A tyrosine near the C-terminus stood out in the binding site of the target, a bacterial DUF4325 domain-containing protein, with side chains from three helices of a 92-residue minibinder gathered around it. All structures and binding outcomes described here were predicted by computation, and none was measured.

Target sequence: MIEIKFFPKVGVFAENKDIARDIRINELIPPLERGESLTLNFENVTNATQSFIHALISDLIRKFGIEVLDRVFFKSCSENVQKIIKIVVDYMQE

Starting binder sequence: QFKRLLRRFEESLERLEALVNSVDLEKLVNDPSVKNRVREAAFALIDIEDEIAEAPDAEVEEEDAELLARLERSENEVFQRIFDAALRAAQQ

The two are predicted to dock like this:
């Protein structure tokens, strides 16, 4: 189980799409292609923009299918971050 | 090359801007055909932006970097409005 800690990369507010793209390409896609599971740890990240979450995870749904979400676990998300993840996932999966 | 990617970015974004400026965004945003068009444009933009990120710095002029920054700000606003409208429509 690979764990990605976001706070060291983004601080309290996850808004930089370039950082989201780099994480997706370099840290999320390779292990998912190998069939591994991921934990995305948002401890101490109090908020995120919709564009950050979109840049981070929307392409995973396209590339691996909706079942990829059975291998991607979200940990320690604030209420606001959970809400944004749900909005993006619900909209982009249909 | 880089300029062609920016033109494609602008064209893809322009189609979404027409939708968000519609008076009926909340009524339309969760319509299946509208969602398909939004998702298609969203994925095209992801592909374009991934390609842009791979461009060598030596090929990027200051004017082009400024245009890209402006396009990315507009993109952020467009998707924020789409996702917010989709949430509001779902909360009824």
């Amino acid at each position: 189980m690979i764990e990605i800690k976001f706070f060291p990369k983004v601080g309290v507010f996850a808004e930089n799409k370039d950082i989201a793209r780099d994480i997706r390409i370099n840290e999320l896609i390779p292990p998912l292609e190998r069939g591994e599971s991921l934990t995305l740890n948002f401890e101490n990240v109090t908020n995120a923009t919709q564009s950050f979450i979109h840049a981070l995870i929307s392409d995973l749904i396209r590339k691996f299918g909706i079942e990829v979400l059975d291998r991607v676990f979200f940990k320690s998300c604030s209420e606001n971050v959970q809400k944004i993840i749900k909005i993006v996932v619900d909209y982009m999966q249909e | 090359q880089f300029k062609r990617l920016l033109r494609r970015f602008e064209e893809s974004l322009e189609r979404l801007e027409a939708l968000v400026n519609s008076v009926d965004l909340e009524k339309l945003v969760n319509d299946p055909s509208v969602k398909n068009r939004v998702r298609e444009a969203a994925f095209a933009l992801i592909d374009i932006e991934d390609e842009i990120a791979e461009a060598p710095d030596a090929e990027v002029e200051e004017e082009d970097a400024e245009l890209l920054a402006r396009l990315e700000r507009s993109e952020n606003e467009v998707f924020q409005r789409i996702f917010d409208a989709a949430l509001r429509a779902a909360q009824q």

That tyrosine, Tyr91, formed a hydrophobic patch on the target with Ile87, Val88 and Met92. The rest of the mostly helical site included polar Gln50, Ser51, His54 and Ser58, and charged Lys17, Asp18, Arg21, Arg24, Asp59 and Arg62. The binder met this surface mainly through helices 3 and 4. Each mutant carried a replacement in the binder and was compared with the current lead, initially the starting design.

Ile46→Asp, in helix 3, ranked far lower than the starting design. The isoleucine had rested against the target's Asp59, whereas the aspartate lay against the target's His54 and hydrogen-bonded to it. Elsewhere, binder Asn76 lost its hydrogen bond to target Lys17. The new bond probably could not repay the cost of drawing a carboxylate out of water near an acidic residue.

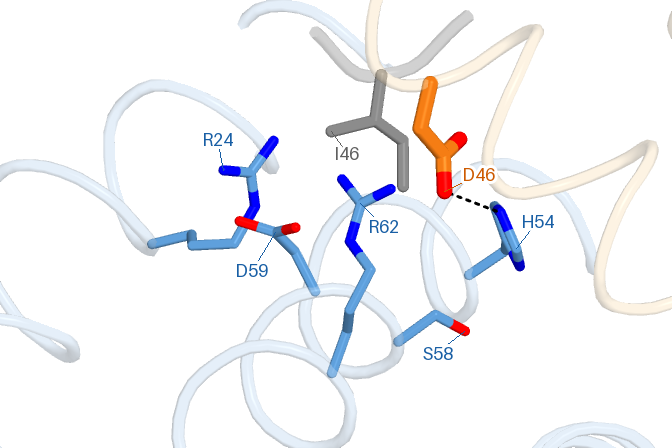
Ile46→Asp near target His54, Ser58 and Asp59, with the old side chain in gray, the new one in orange and target residues in blue. In every panel, a dashed line is a polar contact in that particular model; only those that persist from model to model count as bonds in the text.

Lys35→Gln, also in helix 3, ranked lower and was dropped. Both side chains lay against the target's Tyr91, so the local contact explained little. Binder Val29 came away from Tyr91 and binder Phe83 from target His54, losses that may have outweighed a new contact between binder Ala42 and target Met92.

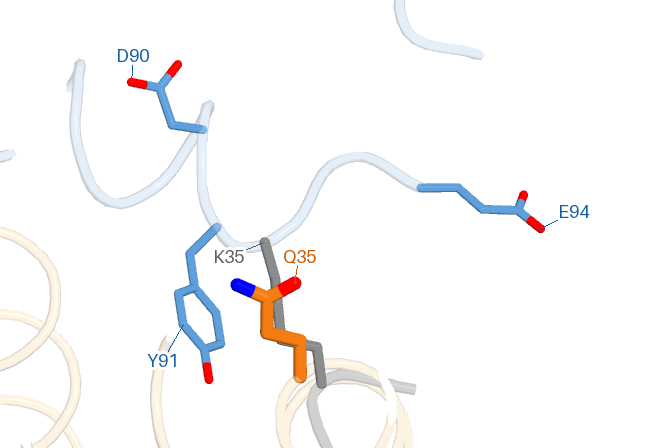
Lys35→Gln beside the target's Asp90, Tyr91 and Glu94.

Glu72→Lys, in helix 4, ranked higher and became the current lead. The glutamate had held its negative charge close to the target's Asp18. Lysine formed a salt bridge with that aspartate and lay along the target's Lys17. Turning a repulsion into an attraction was the likely benefit, apparently enough to offset the positive charge of target Arg21 nearby.

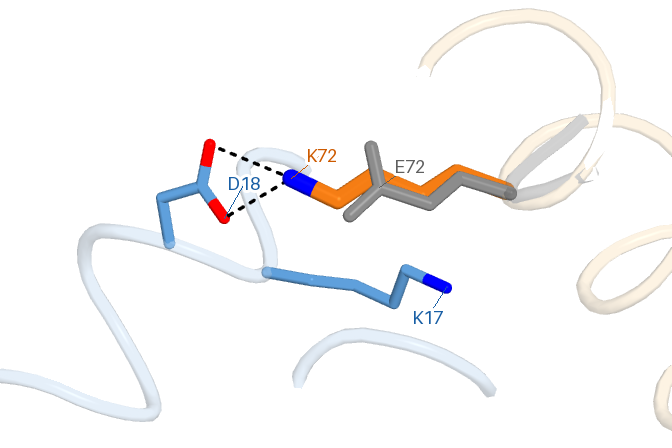
Glu72→Lys with the target's Lys17 and Asp18.

With Leu87→Arg, near the end of helix 4, the design ranked far lower than the new lead. Leucine had touched both Lys83 and Ile87 of the target, and arginine kept only the isoleucine. A branched hydrocarbon can nestle against an isoleucine and the nonpolar stem of a lysine, a setting that probably suited a long, charged side chain poorly.

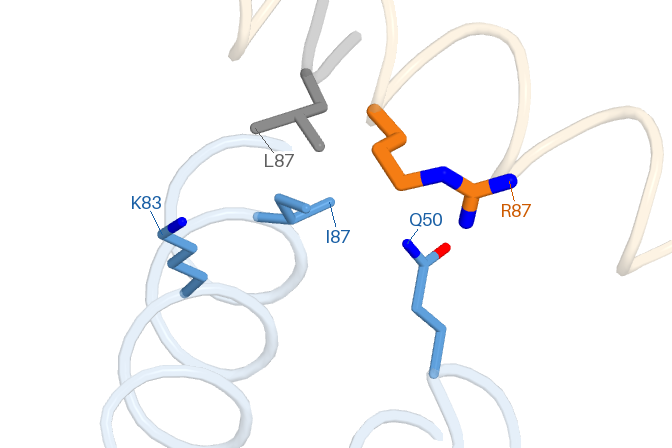
Leu87→Arg near the target's Gln50, Lys83 and Ile87.

Phe83→Asp, one turn back along helix 4, ranked far below the current lead. The ring had reached across the target's Gln50, His54, Ile87, Val88, Tyr91 and Met92. Aspartate touched only Gln50, hydrogen-bonding to its side chain and backbone. Those bonds seemed a poor exchange for a large aromatic group that had shielded the hydrophobic patch from water.

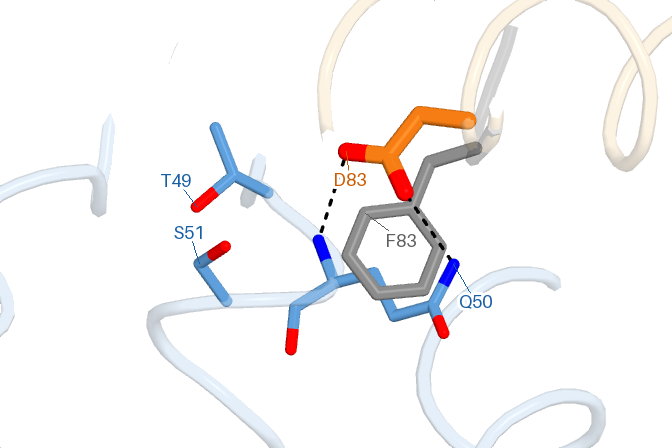
Phe83→Asp beside the target's Thr49, Gln50 and Ser51, with the old binder laid onto the new pose.

Ile46→Asp, tried again with Lys72 now present, once more ranked far lower. As before, contact with the target's Asp59 gave way to a hydrogen bond with its His54, and binder Asn76 lost its bond to target Lys17. The same result on two backgrounds strengthened the inference that this spot favored a nonpolar side chain over an acid.

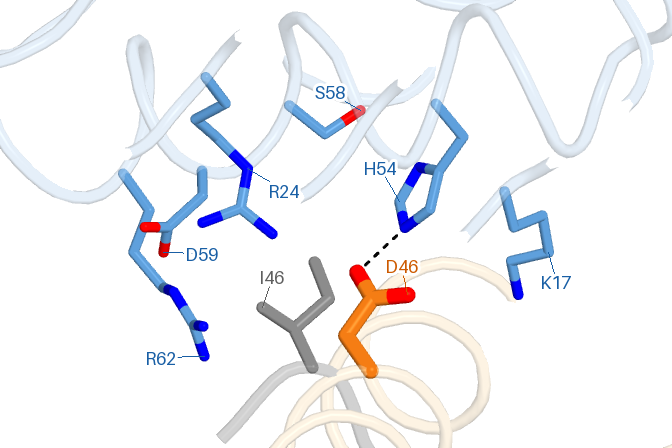
Ile46→Asp among the target's Arg24, His54, Asp59 and Arg62.

The Phe43→Val mutant, altered in helix 3, ranked much lower. Phenylalanine had spanned the target's Ser58, Arg62 and Met92, linking the charged part of the site to the hydrophobic patch. Valine reached only Arg62. Hydrophobicity alone appeared insufficient when the side chain was too short to cover the same surface.

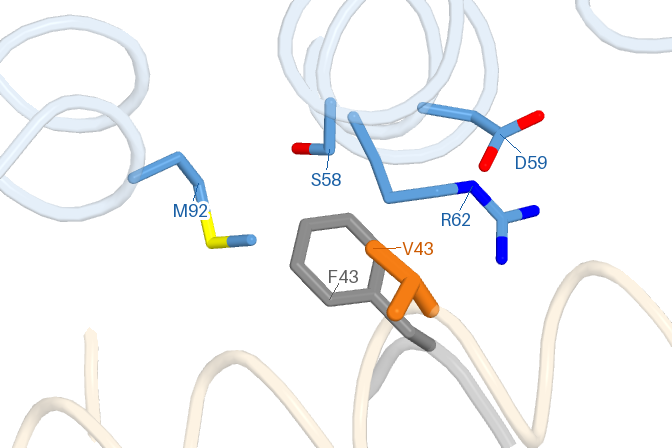
Phe43→Val with the target's Ser58, Asp59, Arg62 and Met92.

Gln80→Thr, in helix 4, left the ranking essentially unchanged and was not carried forward. Neither side chain did more than graze the target's Gln50. Some contacts came and went elsewhere, but the position itself seemed too peripheral for an exchange of neutral polar residues to matter.

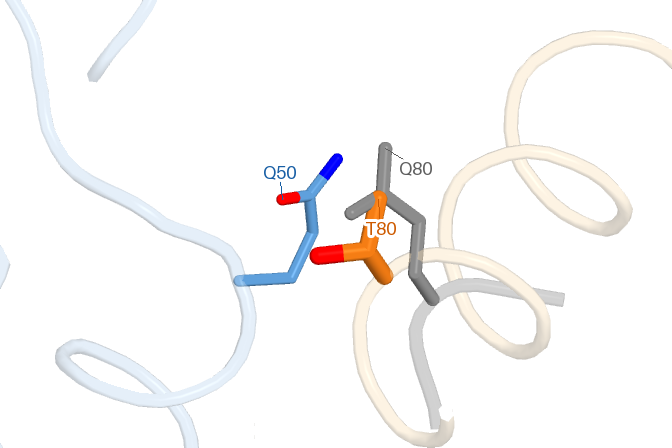
Gln80→Thr next to the target's Gln50.

Phe43→Trp ranked lower than the current lead. Tryptophan preserved the contacts with the target's Arg62 and Met92, and it hydrogen-bonded to the backbone of target Ser58, a residue that phenylalanine had simply leaned on. Keeping a broad aromatic face may explain why the setback was smaller than with valine, although the bulkier indole presumably fitted less well than the phenyl ring.

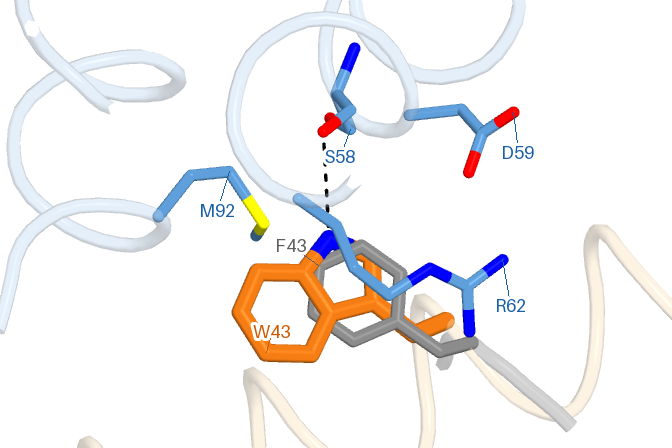
Phe43→Trp beside the target's Ser58, Arg62 and Met92.

Lys72→His sent the design far lower in the ranking. Histidine made a hydrogen bond to the target's Lys17 but gave up the salt bridge to its Asp18. Being shorter than lysine and mostly uncharged at neutral pH, it probably lacked both the reach and the charge for that pairing.

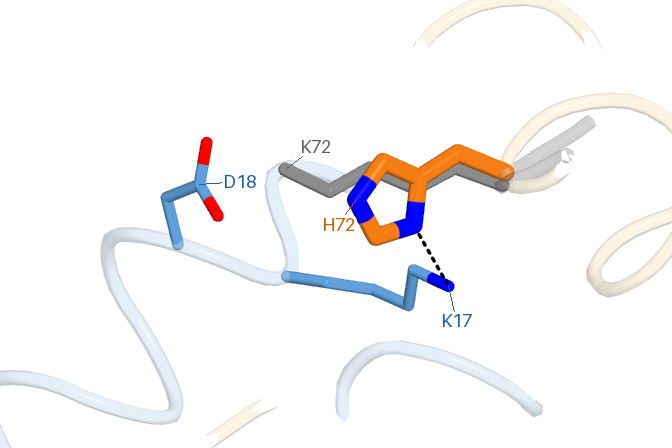
Lys72→His near the target's Lys17 and Asp18.

Leu87→Glu ranked far lower. The glutamate stayed against the target's Ile87 and turned leucine's contact with target Lys83 into a salt bridge, while farther off binder Glu49 lost its salt bridge to target Lys17. Since side chains of either charge had now fared badly here, leucine's nonpolar surface seemed to be worth more than an ion pair.

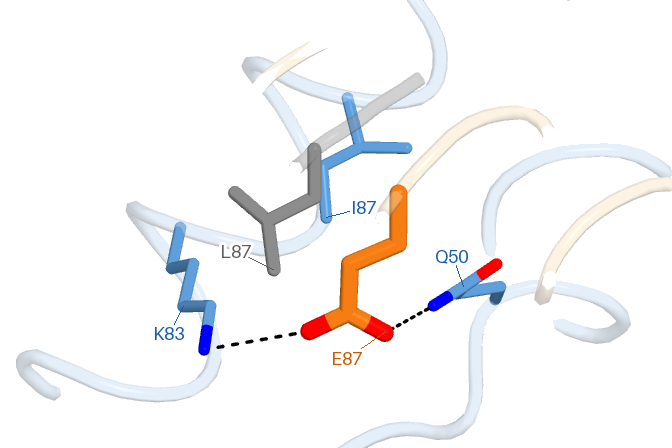
Leu87→Glu with the target's Gln50, Lys83 and Ile87.

The Asn76→Asp mutant, changed in helix 4, ranked higher and took over as the current lead, with Lys72 retained. Asparagine had hydrogen-bonded to the target's Lys17 and Ser51. Aspartate stayed against Lys17, now in a salt bridge, and made a backbone hydrogen bond with target Gln50. Binder Lys72 also gained a backbone hydrogen bond with Lys17, although binder Glu49 lost its salt bridge there and binder Phe43 left target Ser58. The gain plausibly came from placing a negative charge beside Lys17 with almost no change in side-chain shape.

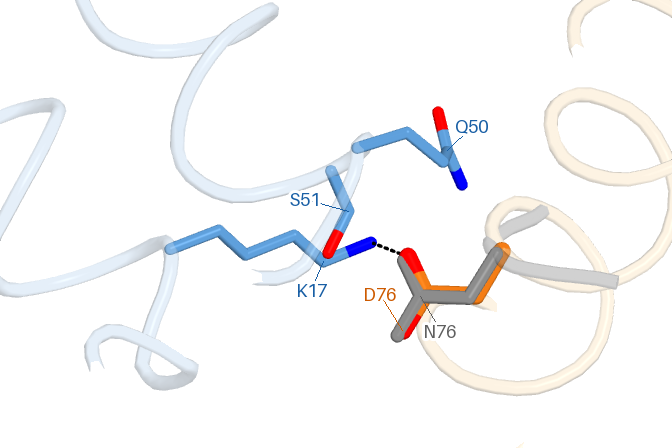
Asn76→Asp among the target's Lys17, Gln50 and Ser51.

Ala42→Leu, in helix 3, ranked about level with this lead, so alanine stayed. Alanine had touched only the target's Met92, while leucine also reached its His54 and Tyr91. There seemed to be room for a larger side chain, but the extra contacts brought no clear advantage, for reasons they did not reveal.

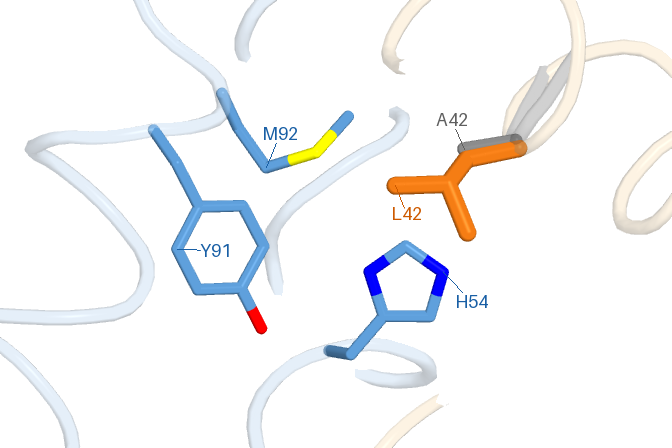
Ala42→Leu beside the target's His54, Tyr91 and Met92.

After Phe43→His, the design ranked far lower. Histidine touched the same target residues as phenylalanine, Arg62 and Met92, though binder Arg39 lost its hydrogen bond to the Met92 backbone. The contacts alone hardly accounted for so large a drop. The smaller, more polar ring may have been a poorer partner for methionine and the flat face of arginine.

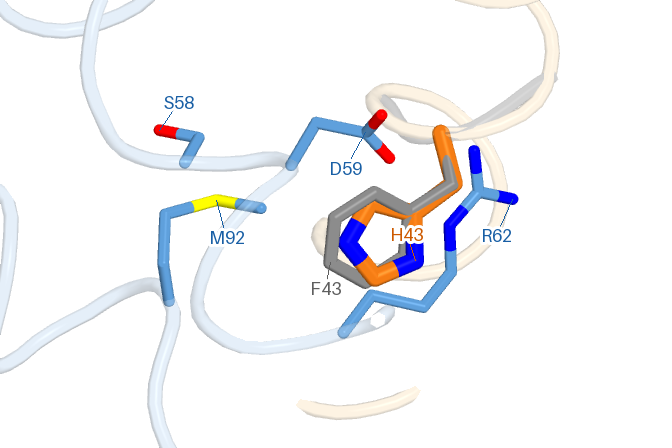
Phe43→His near the target's Ser58, Asp59, Arg62 and Met92.

Phe43→Gln also ranked far below the current lead. Glutamine stayed against the target's Arg62 and hydrogen-bonded to it, but no longer touched its Met92. Binder Lys35 also lost its bonds to the backbone of target Asp90 and Gln93. Taken with valine, tryptophan and histidine, this suggested a preference for a nonpolar ring of about phenylalanine's size.

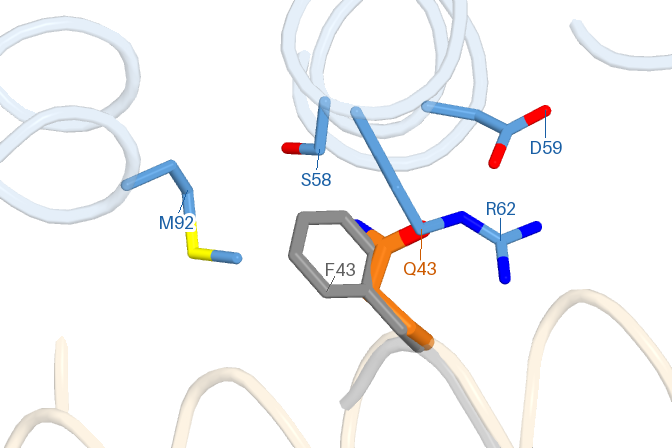
Phe43→Gln with the target's Ser58, Arg62 and Met92.

Lys72→Asp ranked lower, and lysine was kept. The aspartate formed a salt bridge with the target's Lys17, but the bridge to target Asp18 and the backbone hydrogen bond with Lys17 disappeared. Binder Glu75 and Asp76 already paired with Lys17, so another acid may have added little. Charge was probably not the whole explanation, because neutral histidine had cost more, albeit against an earlier lead.

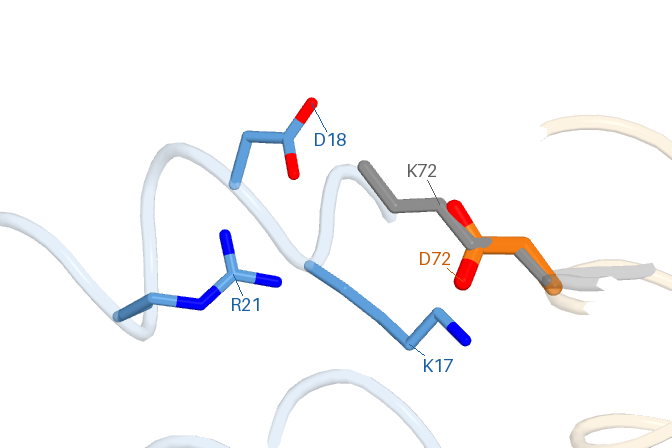
Lys72→Asp among the target's Lys17, Asp18 and Arg21.

The Asp47→Glu replacement, in helix 3, ranked much lower. Aspartate had formed a salt bridge with the target's Arg62 despite lying near its Asp59, whereas glutamate made no lasting contact with the target. The charge was unchanged, so the extra methylene group probably carried the carboxylate out of position.

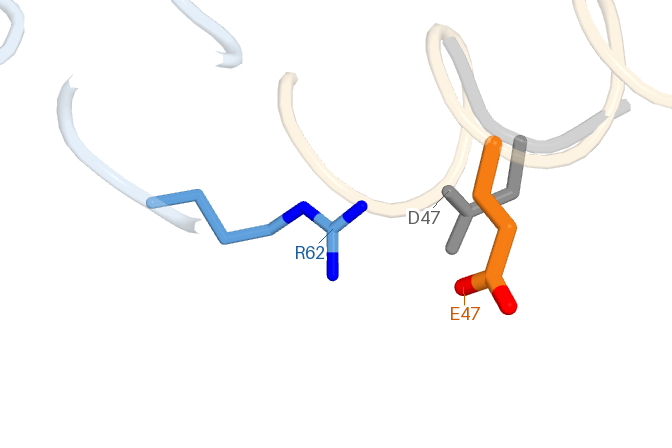
Asp47→Glu next to the target's Arg62.

Glu49→Arg, in the same helix, ranked far lower. In the current lead the glutamate only brushed the target's Lys17 and Arg21. Arginine pressed against Lys17, bringing like charges together, and binder Lys35 lost its bonds to the backbone of target Asp90 and Gln93. Repulsion was the likely cause, suggesting that even a lightly engaged position could be sensitive to charge.

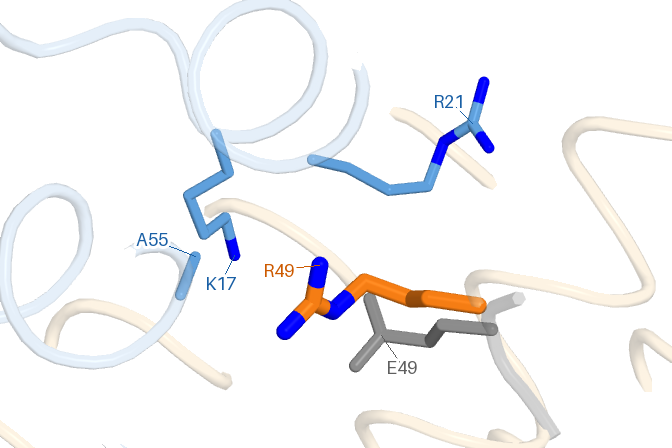
Glu49→Arg beside the target's Lys17, Arg21 and Ala55.

The best design overall carried Glu72→Lys + Asn76→Asp. It ranked far higher than the starting design, and its interface was predicted with confidence.

Final binder sequence: QFKRLLRRFEESLERLEALVNSVDLEKLVNDPSVKNRVREAAFALIDIEDEIAEAPDAEVEEEDAELLARLKRSEDEVFQRIFDAALRAAQQ

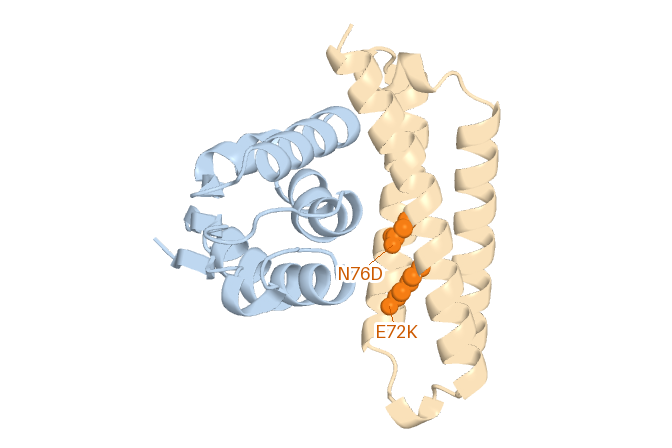
The whole final complex, with the target in pale blue, the binder in pale orange and the side chains from Glu72→Lys + Asn76→Asp as orange spheres.

The predictions favored a binder that covered the target's hydrophobic patch with well-fitted nonpolar side chains. Binder Phe83 lay across target Ile84, Ile87, Val88 and Tyr91, binder Leu87 met target Lys83 and Ile87, and binder Phe43 bridged target Arg62 and Met92. Beside target Asp59, isoleucine was preferred to an acid at binder position 46. Around these contacts, the predictions favored closely matched charges: a lysine at 72 for target Asp18, an aspartate at 76 alongside Glu75 for target Lys17, and a short acid at 47 for target Arg62. Binder positions 42 and 80 each tolerated the one replacement tried, without benefit.

The changes to avoid, by these predictions, were an acid at 46 or 83, either charge at 87, a smaller, more polar or bulkier substitute for Phe43, loss of the lysine at 72, a longer acid at 47, and a positive charge at 49 next to target Lys17. In none of the mutants did a new hydrogen bond or salt bridge make up for replacing one of the binder's large nonpolar interface residues.